Point mutations in a minibinder against a DinB family protein

The target was a DinB family protein from an Omnitrophica bacterium.

Target sequence: MIQHIQSLIGHCTWANRLTIESLLACKAAQIEGPRLLAHVLAVEQIWLSRLQNQERAFINWPSITMNECRALAAECAEGWIVFFRGLTEPDLQRGIEFRTKQGELFEMTVAEILMQVITHGAHHRGQIARIVAMEGGKAASTDFILYARSRSTGDPDPTT

Starting binder sequence: SDESEEGLEGFLERVKAWAKKFLGRVLARHFLRKIGELSKKEQRRFARALLRQARREAKKRGEKFDPRDLRPSPYFNEAFDKVHREFFGND

In silico complex, binder last:
């Protein structure tokens, strides 16, 4: 189970990197696309901090540059590497408590939080790809099968 | 006195320290840059808005707000996010 979930988070890191490159190449998409990407990354950090029982402040919709997005993506990727290094199969069922914006106490398992990170990222990357395409740019192709093939060729490109 | 020029400037310095400690490296650097681009008068407006918003969020939750001891909490995180968006959001 852990290996499959870790592969899906590895996909998020890879897909975020490709999405950054797509946005950098499409000047016409430089308002809404970067806003959505910054949100994906900021939310990744929030969930990562909750999973690691770290106190964290947050900016839900940061208005940051694409270079800052690149730096934030690298920070997230490093955090996931550290997180999975210590993760065991029983940990997937562990409940994580957090408070909503309204202050309401809520609980999710580690597995559910990881599913939220994966699906939330995919959701917004789809929106970004549509924006880039509608503005005449080349949308990033981030289907999981493309990630899986990149690993089998031995060239996943873990940094950029 | 909390909303005097000196009080607001002191509160803002504590907010900057809180950001450095709890936002993470990239977002903290971003916030500090955006604050530094504001005039002193605009910085005091940000500080006043955050102070008042934090009091409102804490009151809604029955929490006690201490502007001299800032921690990440649901009420303060929400207040910060709202005021940050108001001053530096995408519009």
């Amino acid at each position: 189970m852990i290996q499959h979930i870790q592969s899906l988070i590895g996909h998020c890191t890879w897909a975020n990197r490709l999405t950054i490159e797509s946005l950098l190449a499409c000047k016409a998409a430089q308002i809404e696309g970067p806003r959505l990407l910054a949100h994906v990354l900021a939310v990744e950090q929030i969930w990562l901090s909750r999973l690691q029982n770290q106190e964290r402040a947050f900016i839900n919709w940061p208005s940051i540059t694409m270079n800052e997005c690149r730096a934030l993506a690298a920070e997230c990727a490093e955090g996931w590497i550290v997180f999975f290094r210590g993760l065991t199969e029983p940990d997937l069922q562990r409940g994580i408590e957090f408070r909503t914006k309204q202050g309401e106490l809520f609980e999710m398992t580690v597995a559910e939080i990881l599913m939220q990170v994966i699906t939330h990222g995919a959701h917004h990357r789809g929106q970004i790809a549509r924006i880039v395409a509608m503005e005449g740019g080349k949308a990033a192709s981030t289907d999981f099968i493309l990630y899986a093939r990149s690993r089998s060729t031995g060239d996943p490109d873990p940094t950029t | 006195s909390d909303e005097s020029e000196e009080g607001l400037e002191g509160f803002l310095e504590r907010v900057k320290a809180w950001a450095k400690k709890f936002l993470g490296r990239v977002l903290a650097r971003h916030f500090l840059r955006k604050i530094g681009e504001l005039s002193k008068k605009e910085q005091r407006r940000f500080a006043r808005a955050l102070l008042r918003q934090a009091r409102r969020e804490a009151k809604k939750r029955g929490e006690k707000f201490d502007p001299r001891d800032l921690r990440p909490s649901p009420y303060f995180n929400e207040a910060f996010d709202k005021v940050h968006r108001e001053f530096f959001g995408n519009d």

All structures and binding effects described here were predicted by computation, and none was measured.

(1) H30R was predicted to weaken binding relative to the starting design, which remained the parent (the best design so far). Like histidine, arginine hydrogen-bonded to the target's S63 backbone and lay against I64, and it turned the hydrogen bond with E68 into a salt bridge. However, binder L23 lost contact with target A57 and F58, and binder R61 with the target's K101 backbone. The longer side chain may have unsettled the fit elsewhere.

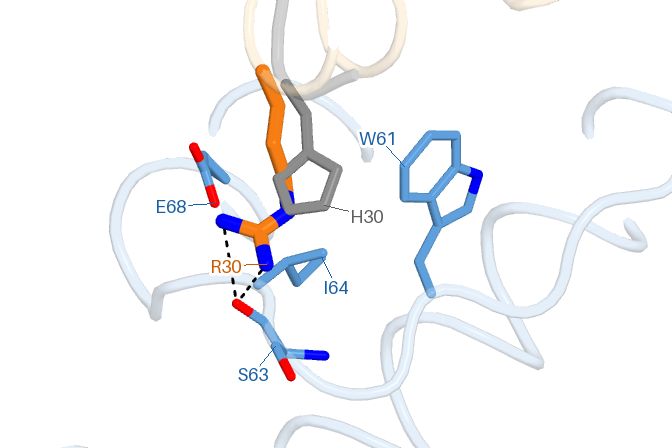
H30R beside target S63, I64 and E68, with the old side chain gray, the new one orange and target residues blue, as in all close-ups. Here and below, any dashes link polar atoms that lie close in one sampled model; the description keeps to bonds found in a majority of the models.

(2) F22A/H30V left predicted affinity about the same, and the parent was kept. Alanine gave up the ring's packing against target E55 and A57 but retained the backbone hydrogen bond to A57. Valine still touched target I64 and E68, without histidine's hydrogen bonds. New bonds from binder R25 and V26 to target E75, and from binder K34 to target S63, may have compensated.

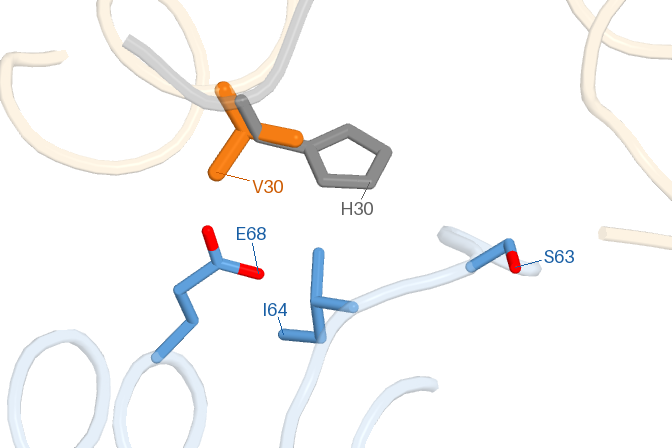
H30V with target S63, I64 and E68.

(3) H30N/R85Q was predicted to strengthen binding and became the parent. Asparagine preserved the contact with target I64 and the hydrogen bond to E68, while binder K34 took over bonding to the target's S63 backbone. Q85 grazed target W61, whereas arginine had had no stable partner. These modest changes did not reveal which mutation mattered.

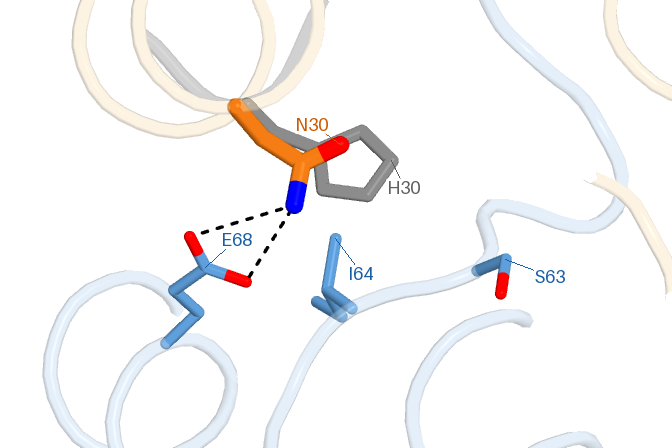
H30N with target S63, I64 and E68.

(4) L23F made little difference to predicted affinity and was not retained. The ring covered target A57, F58 and I59 as leucine had, but the backbone hydrogen bond to R56 disappeared. This stretch of target loop apparently accepted either hydrophobic side chain without rewarding the larger.

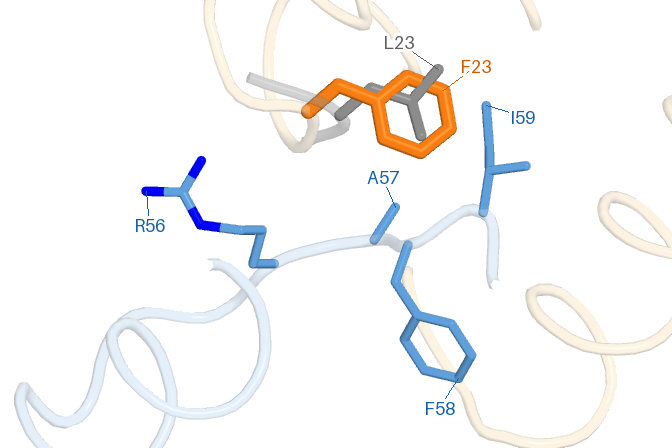
L23F with target R56, A57, F58 and I59.

(5) For N77L/D81K, predicted affinity was lower, so the parent stood. Leucine maintained asparagine's contacts with target A57 and F58. Lysine lost aspartate's contact with target I59 and its hydrogen bond to the N60 backbone, and placed a positive charge near target K101. The lost bond and charge repulsion were plausible causes, although N77L could also have contributed.

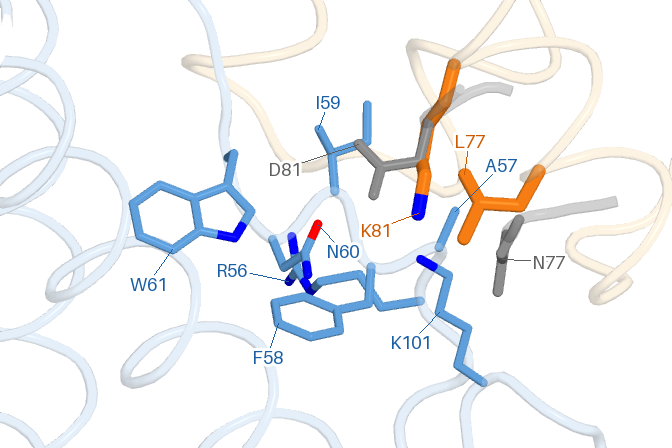
N77L/D81K with target A57, F58, I59, N60 and K101.

(6) H84Y gave higher predicted affinity and was carried forward. Histidine had rested against target I59 alone; tyrosine extended to P62 and S63 and hydrogen-bonded to the S63 backbone. Binder Q85 also gained a bond to the target's W61 backbone. A larger ring with a polar tip seemed well suited to a loop offering both nonpolar surface and free backbone groups.

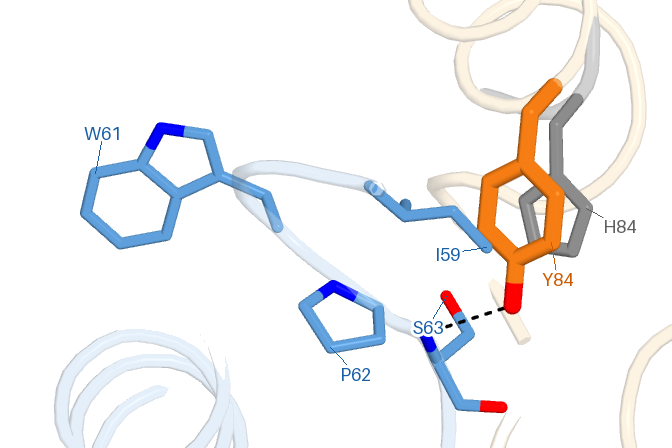
H84Y with target I59, W61, P62 and S63.

(7) D81E/Y84K was predicted to weaken binding and was discarded. Glutamate kept the negative charge and touched target I59, but lost the bond to the N60 backbone, suggesting that side-chain length mattered. Lysine only brushed target S63, giving up tyrosine's packing and hydrogen bond. Either loss could have accounted for the decline.

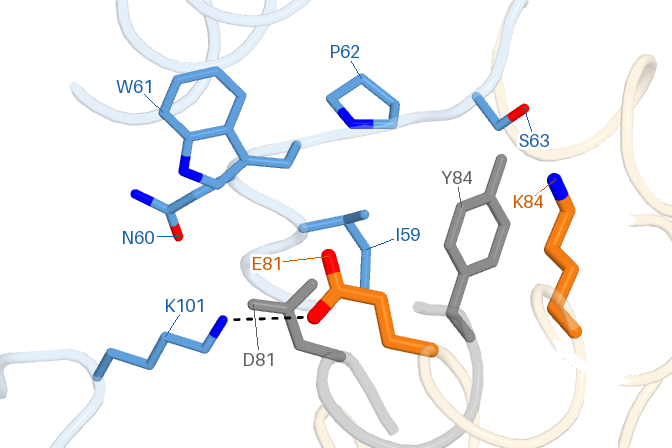
D81E/Y84K with target I59, N60, P62 and S63.

(8) With G24E/R61L, predicted affinity was essentially unchanged, as was the choice of parent. Glycine had scarcely reached target R56, whereas glutamate met Q45 and L72 but approached the similarly charged E75. Leucine traded arginine's bond to the target's K101 backbone for faint contact with Q102 and G103. Gains and losses may have cancelled.

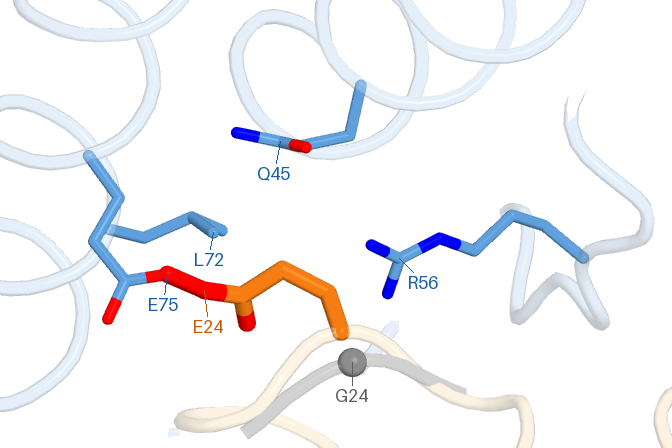
G24E with target Q45, R56, L72 and E75.

(9) R61L/N77D had no clear effect on predicted affinity and was set aside. Leucine again lost the bond to target K101, this time lying against Q102. Aspartate stayed against target A57 and exchanged packing with F58 for a bond to its backbone, while binder E63 gained a salt bridge to target R99. Together with the previous mutant, this suggested that binder R61 was replaceable.

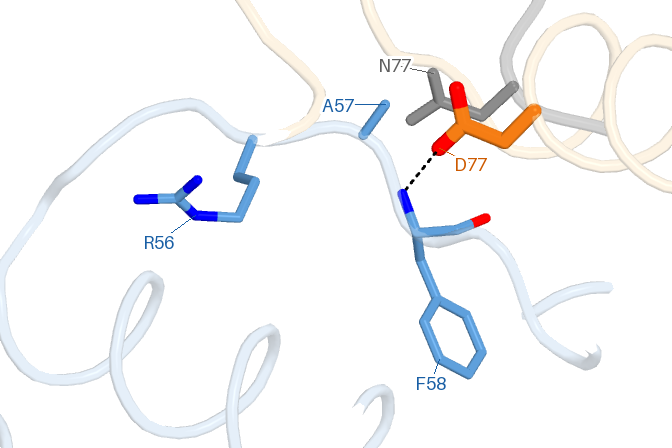
N77D with target R56, A57 and F58.

(10) L23F, now in the parent carrying Y84, again left predicted affinity about level and was not adopted. Phenylalanine reproduced leucine's contacts with target A57, F58 and I59 and once more lacked the backbone bond to R56. The added bulk reached no additional target residue.

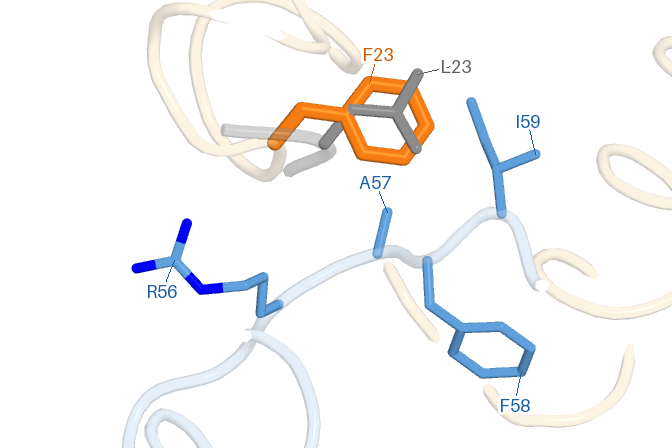
L23F with target R56, A57, F58 and I59.

(11) Predicted affinity was higher for W18F/N30H, which became the parent. Phenylalanine touched target A57, as tryptophan had. The restored histidine lay against target I64 and E68 but lacked asparagine's hydrogen bonds to S63 and E68, so the direct contacts did not explain the gain. Elsewhere, binder F22 and P72 gained contact with target A57 and R56, respectively, and the backbone bond between binder R25 and target E75 appeared. The smaller ring at 18 may have let the binder settle better, but its effect was not isolated.

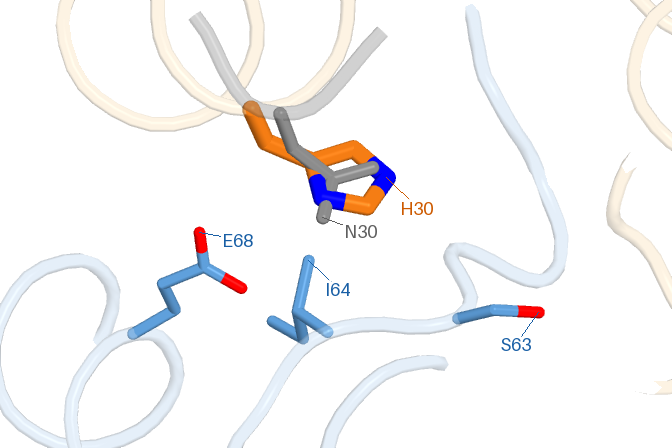
N30H with target S63, I64 and E68.

(12) L27Q was predicted to weaken binding, and leucine was kept. It had packed against target P62 and L72, whereas glutamine turned to I59, touching it and bonding to its backbone. Binder F22 and N77 also lost contacts along the target's R56–F58 stretch. The new hydrogen bond apparently could not replace a hydrophobic fit.

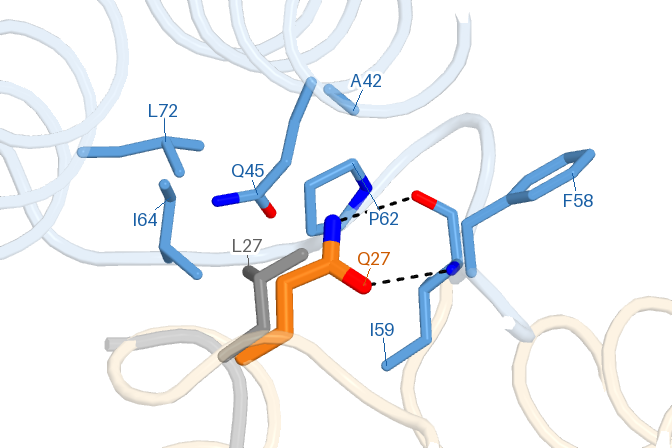
L27Q with target I59, P62 and L72.

(13) F22W/P74D produced no appreciable change in predicted affinity, and the parent continued. Tryptophan held the contacts with target E55 and A57, including the backbone bond, but lost R56. Aspartate stayed against target R99, as proline had, and added a salt bridge. Such a charge pair may be worth little where water competes for it.

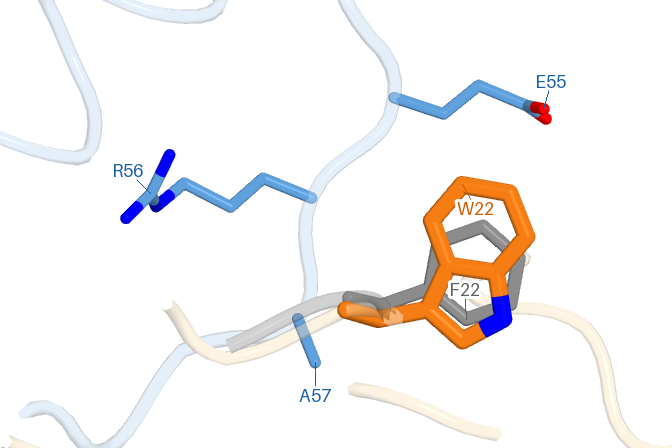
F22W with target E55, R56 and A57.

(14) F22Y/V26F was predicted to weaken binding greatly and was dropped. Tyrosine kept the same target contacts as tryptophan had in the previous mutant. Valine had fitted against E68, A71 and L72 on the target helix; phenylalanine touched A71 and E75 instead, and neighbouring binder R25 lost its bond to E75. Excess bulk at 26 was the likelier cause, though it was not tested alone.

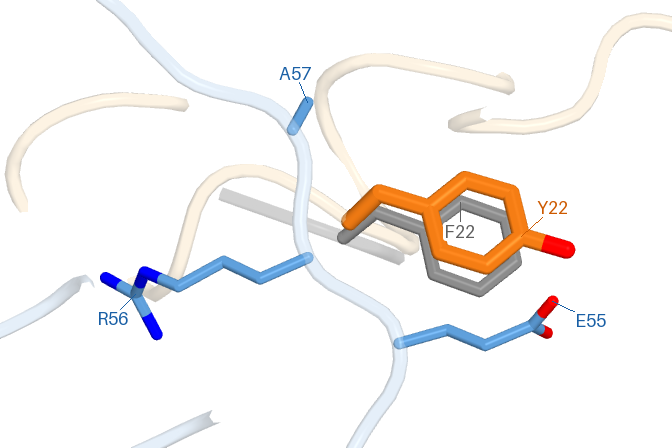
F22Y with target E55, R56 and A57.

(15) R25K/Q85R left predicted affinity similar and was not taken further. Lysine preserved the bond to target E75, consistent with a bond made through the binder's backbone. Arginine at 85 lost glutamine's bond to the target's W61 backbone and found no lasting partner, suggesting that this bond contributed little.

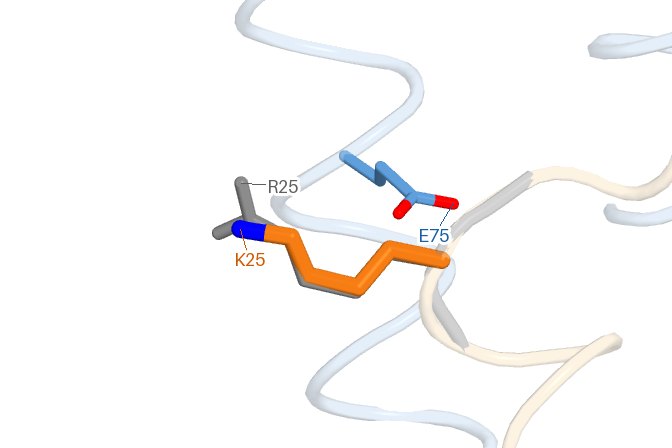
R25K with target E75.

(16) For L27Y/D81N, predicted affinity was far lower, and the parent was retained. Tyrosine kept contact with target L72 but left P62 for Q45, I59, W61 and I64. Asparagine abandoned aspartate's bonds to target N60 for bonds to W61 and the F58 backbone. Target W61 now also met binder L23, H30 and F31, while binder F22 and L23 lost packing against target A57. The added contacts probably reflected a distorted target loop, which either mutation could have caused.

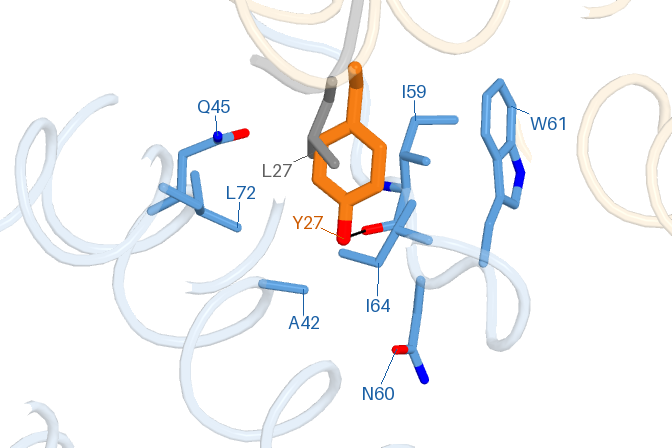
L27Y with target Q45, I59, W61, I64 and L72.

(17) R25K/D91N was neutral for predicted affinity and did not replace the parent. Lysine again maintained the backbone bond to target E75. Aspartate at the binder's C terminus had made only marginal contact with target S63 and asparagine made no persistent one, so there was apparently little to lose.

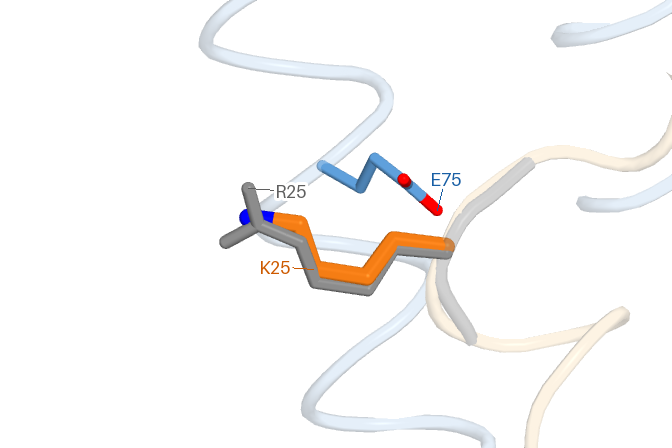
R25K with target E75.

The best design overall was mutant 11, which carried W18F, H84Y and R85Q, with position 30 back at histidine. Its predicted affinity was far higher than that of the starting design, and its interface was modelled with confidence.

Final binder sequence: SDESEEGLEGFLERVKAFAKKFLGRVLARHFLRKIGELSKKEQRRFARALLRQARREAKKRGEKFDPRDLRPSPYFNEAFDKVYQEFFGND

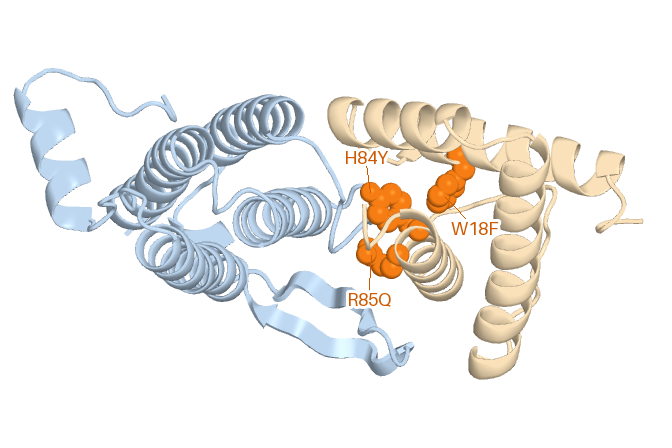
The final complex, with the target pale blue, the binder pale orange and side chains that differ from the start as orange spheres.

The predictions favored a binder that covered the target's E55–I64 loop and the adjoining helix face from E68 to E75. Along the loop, they favored hydrophobic binder residues: F18 and F22 against target A57, and L23 and F80 against target I59, with some latitude in size at 22 and 23. Tyrosine at binder position 84, spanning target I59 and P62 and bonding to the S63 backbone, gave the only predicted gain traceable to a single mutation. Aspartate was preferred at binder position 81, bonded to target N60; every replacement accompanied lower predicted affinity, though always alongside another mutation.

Toward the target helix, the predictions favored compact aliphatic side chains, with binder V26 against target A71 and L72 and binder L27 between target P62 and L72. Histidine or asparagine suited binder position 30, beside the salt bridge from binder R33 to target E68. The changes to avoid were glutamine at 27, arginine at 30 and, on the evidence of paired mutations, aromatic rings at 26 or 27 and lysine at 81 or 84. Binder positions 25, 61, 74, 85 and 91 tolerated substitution, and added salt bridges brought no evident predicted benefit.